# Shaping a minibinder against a fungal carboxylic ester hydrolase

A methionine sits at the heart of this site on a carboxylic ester hydrolase from Dikarya. It projects from a largely hydrophobic helix, joined through a pair of serines to a strand that pairs with the 65-residue binder.

Target sequence: MEVDYALSTYSADAARVYVVGTSSGAMMGNVLAAVYPDVFAAVSVYSGDAAGCMAVPDGTPPNPYDPCGLGRIVKTPQQWGDIVRGYNPGFAGPWPRMQIWHGTSDATVVYQNFIEELKEWSNVHAVSFAKNSTNTPQAGYTRMTYGDGTKLTGYSALGVGHTVPVHPAEALSFFTL

Starting binder: PKVENGIFTNDRVIGNIRLRVIAKGDIIILELEADPKPPDEEDAEEAFKFLEESKKMYEEIRKSQ

Co-folded model of the target and the binder:
């Protein structure tokens, strides 16, 4: 009875809100997870870049060449994590769980961005790389598991370009739906 | 906004990002599809406001049924 009341009241917090994003939608998905971490339970993103990548000092002119898309913004996991935590000082979690996909041959948003996203979210979630699962979910894809896999997974798609085919079944499984 | 076969949907364009809120039961999914152009934090704020607006519309519909 009191558990039922608490669950009913708590359900108003929208604990079952999820994001799926591709390309600049994936960049937005990363930013939403970083800036509004209490809104989203989990996020599945394809061919994006790290949240806060385009943060520049005041007065910096817009760069007509996208240094984030070109993979030229490289930071340590701690540096990325500090950017994310800086949006909501004092937020204690839980952070949105993150599933991240990228093609190794992406010439539009280069593969380095996959590495930077994994640095960022592994630091935020305090999880470490655990294992690769080759040919998962399909030939040429490698699933990269961090910790026990519930908070962060990556999928490296060998030879795939910017348009990574979406994998709704993998997203729904990760969302526990 | 639209309700078909028990599924609520609401669509918007912010910048060059196409946003769709999809809701059924207790589950809400925000789909973000776009051409490759990085969003800024103003775009993220607008996306959040759109999500909250859509949640309110969906909750009103759920209560009326």
């Amino acid at each position: 009875m009191e558990v039922d009341y608490a669950l009913s009241t708590y359900s108003a917090d929208a604990a079952r809100v999820y994001v799926v994003g591709t390309s600049s939608g994936a960049m937005m998905g990363n930013v939403l997870a970083a800036v509004y971490p209490d809104v989203f339970a989990a996020v599945s993103v394809y061919s994006g870049d790290a949240a806060g990548c385009m943060a520049v000092p005041d007065g910096t002119p817009p760069n007509p060449y996208d240094p984030c898309g070109l993979g030229r913004i490289v930071k340590t996991p701690q540096q990325w994590g500090d950017i994310v935590r800086g949006y909501n000082p004092g937020f204690a979690g839980p952070w949105p769980r993150m599933q991240i996909w990228h093609g190794t041959s992406d010439a539009t948003v280069v593969y380095q961005n996959f590495i930077e996203e994994l640095k960022e979210w592994s630091n935020v979630h305090a999880v470490s790389f655990a294992k690769n699962s080759t040919n998962t979910p399909q030939a040429g894809y490698t699933r990269m598991t961090y910790g026990d896999g519930t908070k962060l997974t990556g999928y490296s798609a060998l030879g795939v370009g910017h348009t990574v085919p979406v994998h709704p079944a993998e997203a729904l499984s990760f969302f526990t739906l | 906004p639209k309700v078909e076969n028990g599924i609520f949907t609401n669509d918007r364009v912010i910048g060059n990002i196409r946003l769709r809120v999809i809701a059924k039961g207790d589950i809400i999914i925000l789909e973000l599809e776009a051409d490759p152009k990085p969003p800024d934090e103003e775009d993220a704020e607008e996306a959040f406001k759109f999500l909250e607006e859509s949640k309110k519309m969906y909750e009103e519909i759920r209560k009326s049924q």

That methionine, target M28, meets binder I17, L32, P39 and A47. The binder's fourth strand runs along target R16 to T22, then leads through a loop into a helix.

Every structure and outcome here comes from computer prediction, with nothing measured at the bench. Each trial makes swaps in the baseline, the best binder so far.

## The helix and the paired strand

What does A to R at position 44 do? The ranking holds level, so the baseline stays. On the binder helix, alanine only grazes the target, while arginine reaches target V31 and V35 without evident benefit.

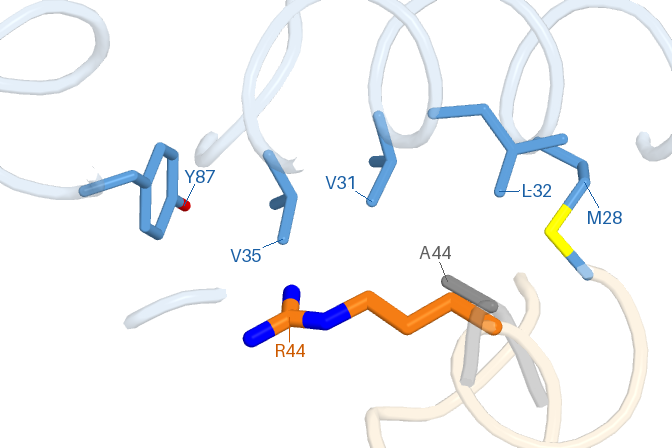
A to R at position 44, old side chain gray and new orange, with target M28, V31, L32, V35 and Y87 in blue. Dashes in these pictures mark polar contacts in a single prediction; some don't hold up in repeat predictions, and the text doesn't count them.

What about A to R at position 44 with E to M at position 52? The pair ranks better and becomes the baseline. Binder R44 now lies against target M28, V31, V35 and Y36, hydrogen bonding to the tyrosine. Since arginine alone changes little, M52 appears to matter, by itself or with R44. Its contacts do not show why: like the glutamate, it merely brushes target V39.

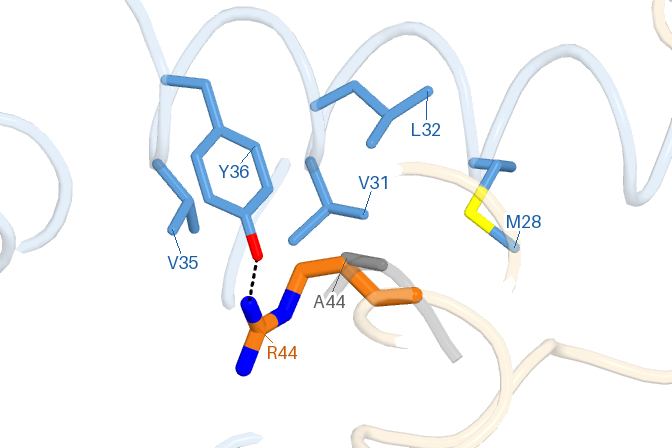
A to R at position 44, beside target M28, V31, V35 and Y36.

How do A to Q at position 34 and L to F at position 51 fare? Predicted affinity decreases, and both are dropped. In the binder helix, F51 adds target V39 to leucine's contacts with V17 and F40. In the loop, Q34 loses alanine's fit against target S24, and binder K37 loses its backbone hydrogen bond to that serine. The loop may be crowded, though either swap could be responsible.

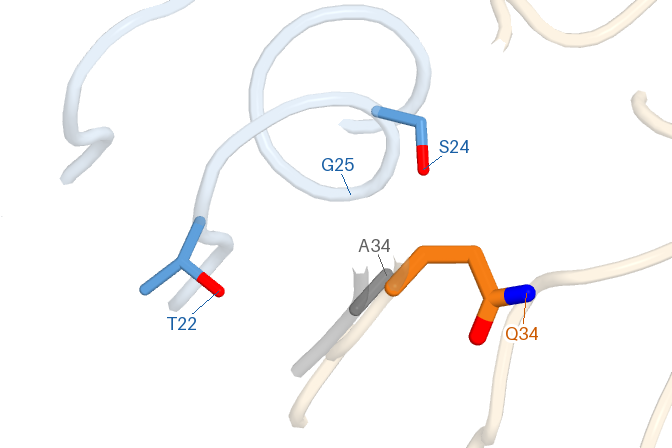
A to Q at position 34, near target T22, S24 and G25.

What follows from I to Q at position 27? The design ranks better, and Q27 is carried forward. On the binder strand, isoleucine touches target R16, Y18 and L177. Glutamine keeps only Y18, which binder I29 now also meets. A polar group may suit this end of the strand, or let its neighbours settle differently.

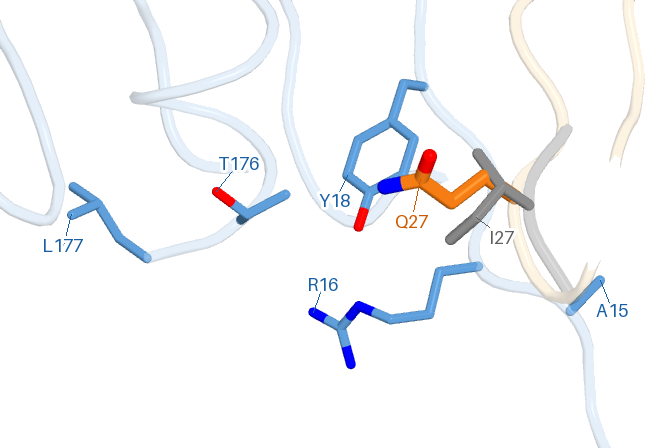
I to Q at position 27, near target R16, Y18 and L177.

What happens with D to A at position 26 and L to Q at position 32? This pair ranks worse and is set aside. The binder's leucine nestles against target V19, G25 and M28, its backbone bonded to V20 and T22; glutamine trades all this for target S23. The backbone partner of binder position 26 moves from target R16 to Y18. The strand seems to slip, perhaps because an amide is poorly suited to that hydrophobic patch.

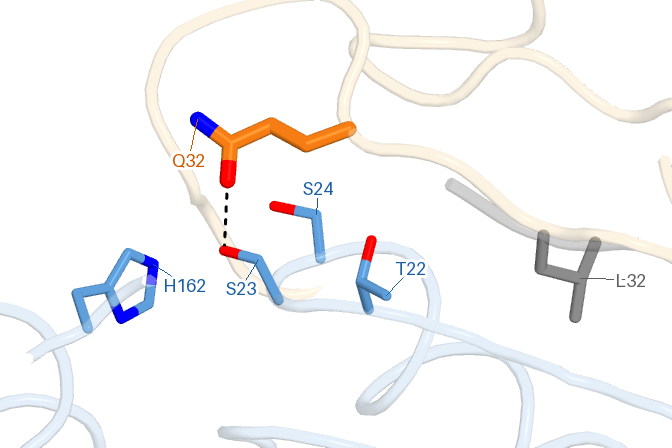
L to Q at position 32, with the old binder laid onto the new pose, near target T22, S23, S24 and H162.

Does F to N at position 48 matter? Predicted affinity decreases, so phenylalanine stays. From the binder helix, its ring spans target Y36 and V39. Asparagine reaches only Y36, and binder R44 stops packing against that tyrosine. A small polar side chain probably covers this surface poorly.

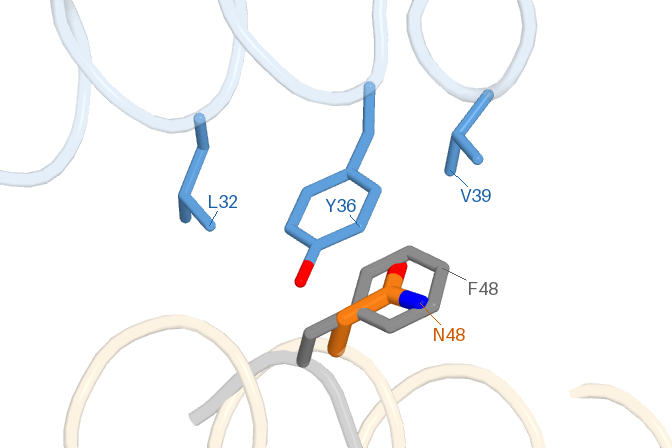
F to N at position 48, facing target L32, Y36 and V39.

And R to M at position 44 with R to K at position 62? The ranking hardly moves, and neither is kept. Binder M44 retains target M28 and V31 but lets go of V35 and Y36, while K62 lacks arginine's hydrogen bond to the target D13 backbone. These contacts of the binder helix appear dispensable.

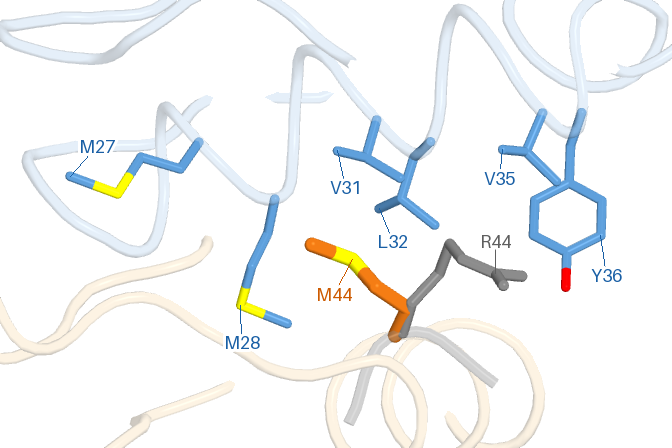
R to M at position 44, beside target M28, V31, V35 and Y36.

## Where the strand meets the loop

What comes of L to M at position 32 and A to G at position 34? Predicted affinity increases greatly, and both enter the baseline. Binder M32 preserves the strand pairing and its contacts with target G25 and M28, exchanging target V19 for target L32. Where alanine rests against target S24, glycine makes backbone hydrogen bonds to S23 and S24. Flexible methionine may fit the patch better, and glycine may let the loop approach closely, but their contributions cannot be separated.

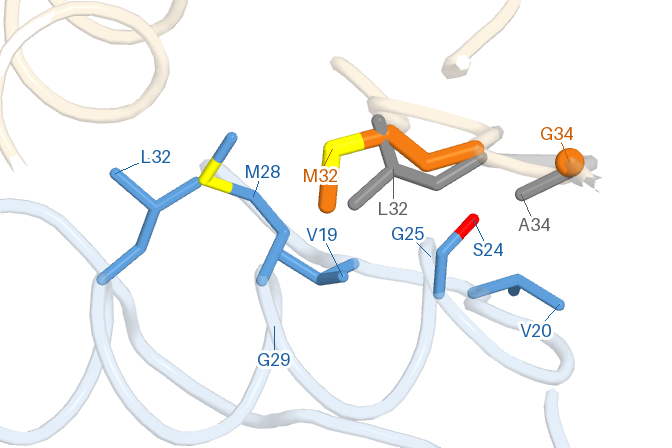
L to M at position 32 and A to G at position 34, among target V19, S24, G25, M28 and L32.

How does P to G at position 36 compare? It ranks about the same, and proline remains. Glycine gives up proline's contact with target T108 for backbone bonds to S23 and S24, while binder G34 loses its bond to target S23. The changes may cancel.

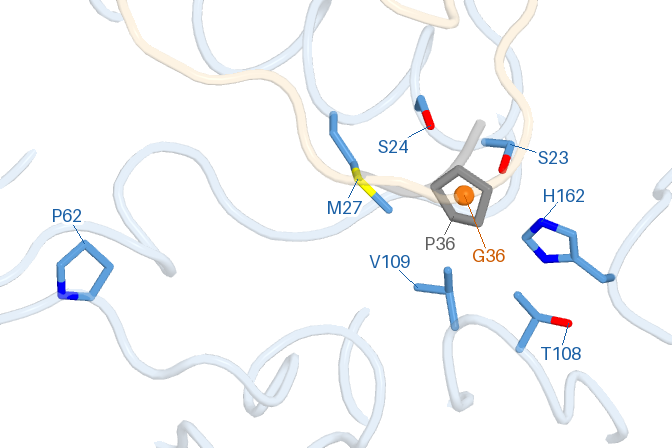
P to G at position 36, near target S23, S24 and T108.

What of K to R at position 37 with D to T at position 40? Predicted affinity is essentially unchanged, so neither loop swap is adopted. Arginine loosens lysine's contact with target P62, and threonine hydrogen bonds to target D58, whereas aspartate has no lasting partner.

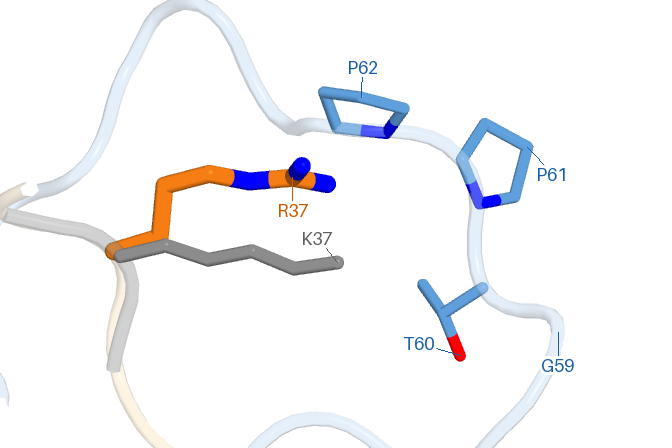
K to R at position 37, alongside target G59 to P62.

## Side chains along the helix and strand

Does E to N at position 45 shift the ranking? Not appreciably, and the baseline stands. Both side chains only skim target Y36 from the binder helix. Binder R44 loses its hydrogen bond to that tyrosine at no apparent cost.

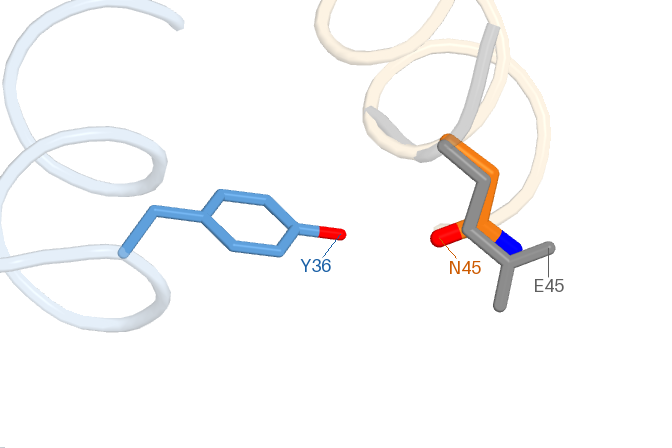
E to N at position 45, beside target Y36.

Where do I to M at position 28 and K to L at position 37 lead? They rank level with the baseline and are left out. Methionine maintains backbone bonds to target R16 and Y18 and contact with V17, but loses A15. Leucine gives up target P62. The preserved strand pairing may count for more than either loss.

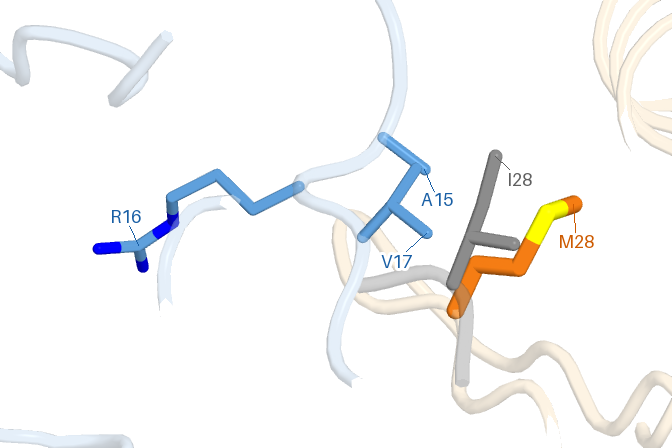
I to M at position 28, against target A15, R16 and V17.

What is the effect of I to L at position 29 and L to E at position 30? The design ranks worse, and neither survives. Binder L29 extends isoleucine's contact with target Y18 to V19 and V20, and E30 keeps the backbone bonds to target Y18 and V20. Elsewhere, hydrogen bonds to target Y36 and A15 disappear. Placing a charge near hydrophobic surface is a plausible cost, although glutamate is not tested alone.

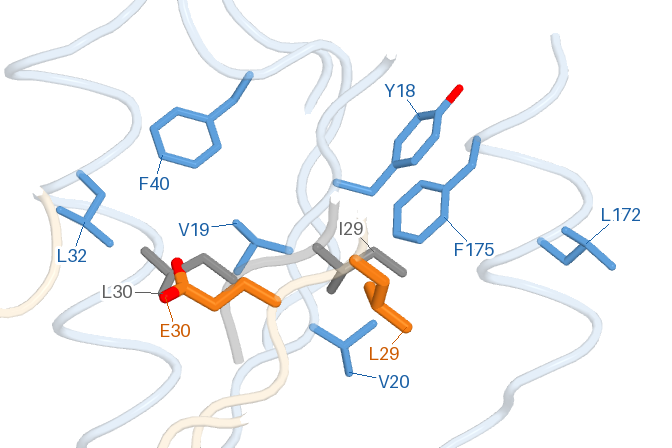
I to L at position 29 and L to E at position 30, near target Y18, V19, V20, L32 and F40.

What does R to K at position 44 bring? Predicted affinity holds steady, and arginine stays. Lysine still lies along target V31, V35 and Y36, without the M28 contact or the hydrogen bond. As with alanine and methionine, the position looks tolerant.

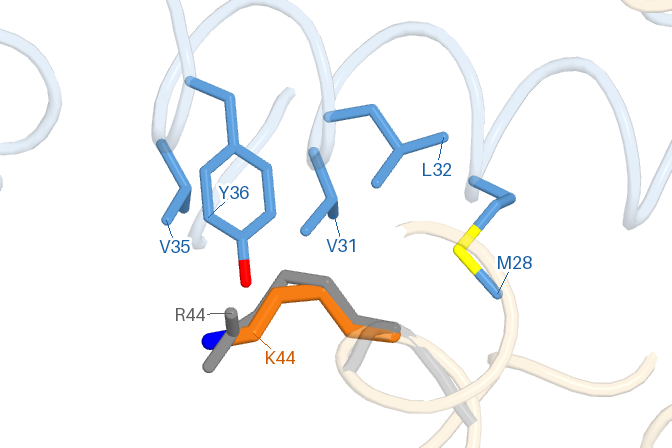
R to K at position 44, beside target M28, V31, V35 and Y36.

## Around the target's serines

How do N to S at position 16 and K to L at position 37 perform? The ranking is much the same, leaving the baseline intact. Either residue at loop position 16 scarcely reaches target S24, and leucine again loses target P62, suggesting that both positions are peripheral.

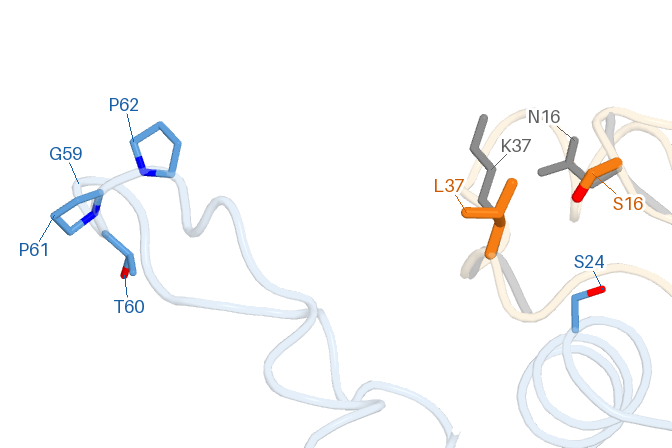
N to S at position 16 and K to L at position 37, with target S24 and G59 to P62.

What about I to L at position 17 with E to W at position 45? Predicted affinity barely changes, so neither is retained. On the binder's third strand, leucine covers target S24 and M28 just as isoleucine does. Tryptophan, for all its bulk, engages target Y36 as faintly as glutamate.

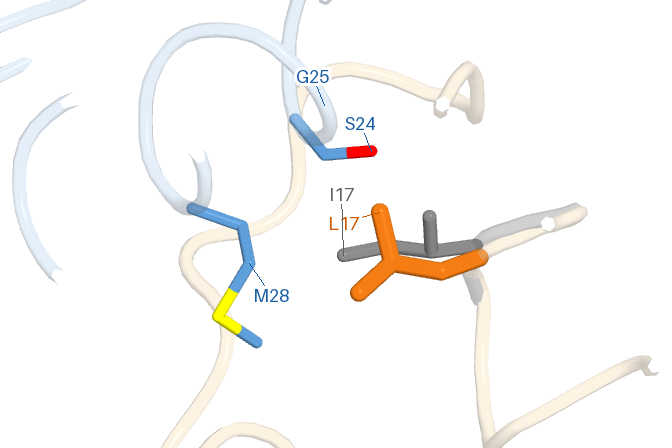
I to L at position 17, facing target S24, G25 and M28.

And P to A at position 36 with D to T at position 40? The pair roughly ties with the baseline and is not taken up. Like glycine, alanine exchanges target T108 for backbone bonds to S23 and S24, while binder G34 loses its bond to target S23. Neither residue at position 40 holds a contact here.

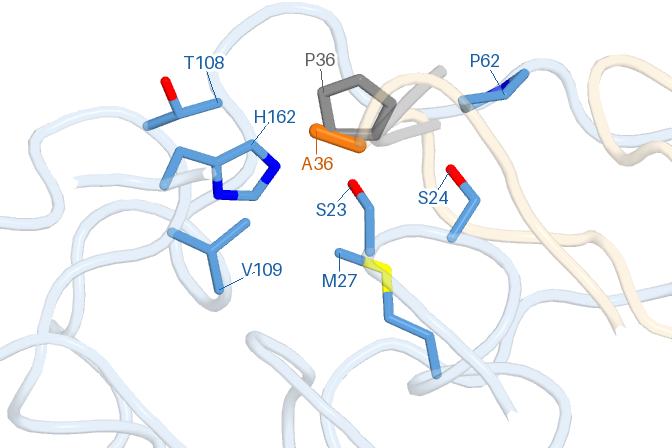
P to A at position 36, near target S23, S24 and T108.

## The whole interface

The best design comes from the eighth trial and ranks far better than the start, with a confidently predicted interface. It carries Q27, M32, G34, R44 and M52.

Final binder: PKVENGIFTNDRVIGNIRLRVIAKGDQIILEMEGDPKPPDEEDREEAFKFLMESKKMYEEIRKSQ

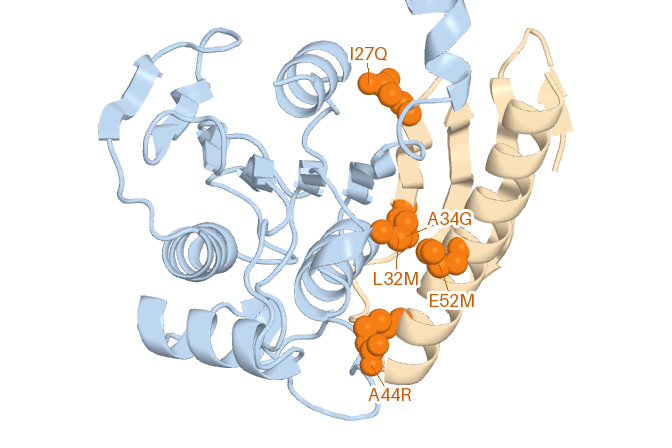
The final complex, target pale blue and binder pale orange, with side chains that differ from the start as orange spheres.

The predictions favor a binder whose backbone pairs with target R16 to T22 through positions 26, 28, 30 and 32. They prefer glutamine at 27, probably a hydrophobic residue at 30, and methionine at 32 together with glycine at 34. Nonpolar binder residues 17, 32, 39 and 47 surround target M28, while aromatic F48 covers target Y36 and V39, and binder L51 meets target V17 and F40. Methionine at 52 is favored alongside R44, for unclear reasons.

Binder positions 16, 36, 37, 40, 44, 45 and 62 tolerate the swaps tried. The predictions argue against a small polar residue at 48 and, less certainly because those swaps come in pairs, against charge at 30, a polar side chain at 32, and added bulk at 34 or 51.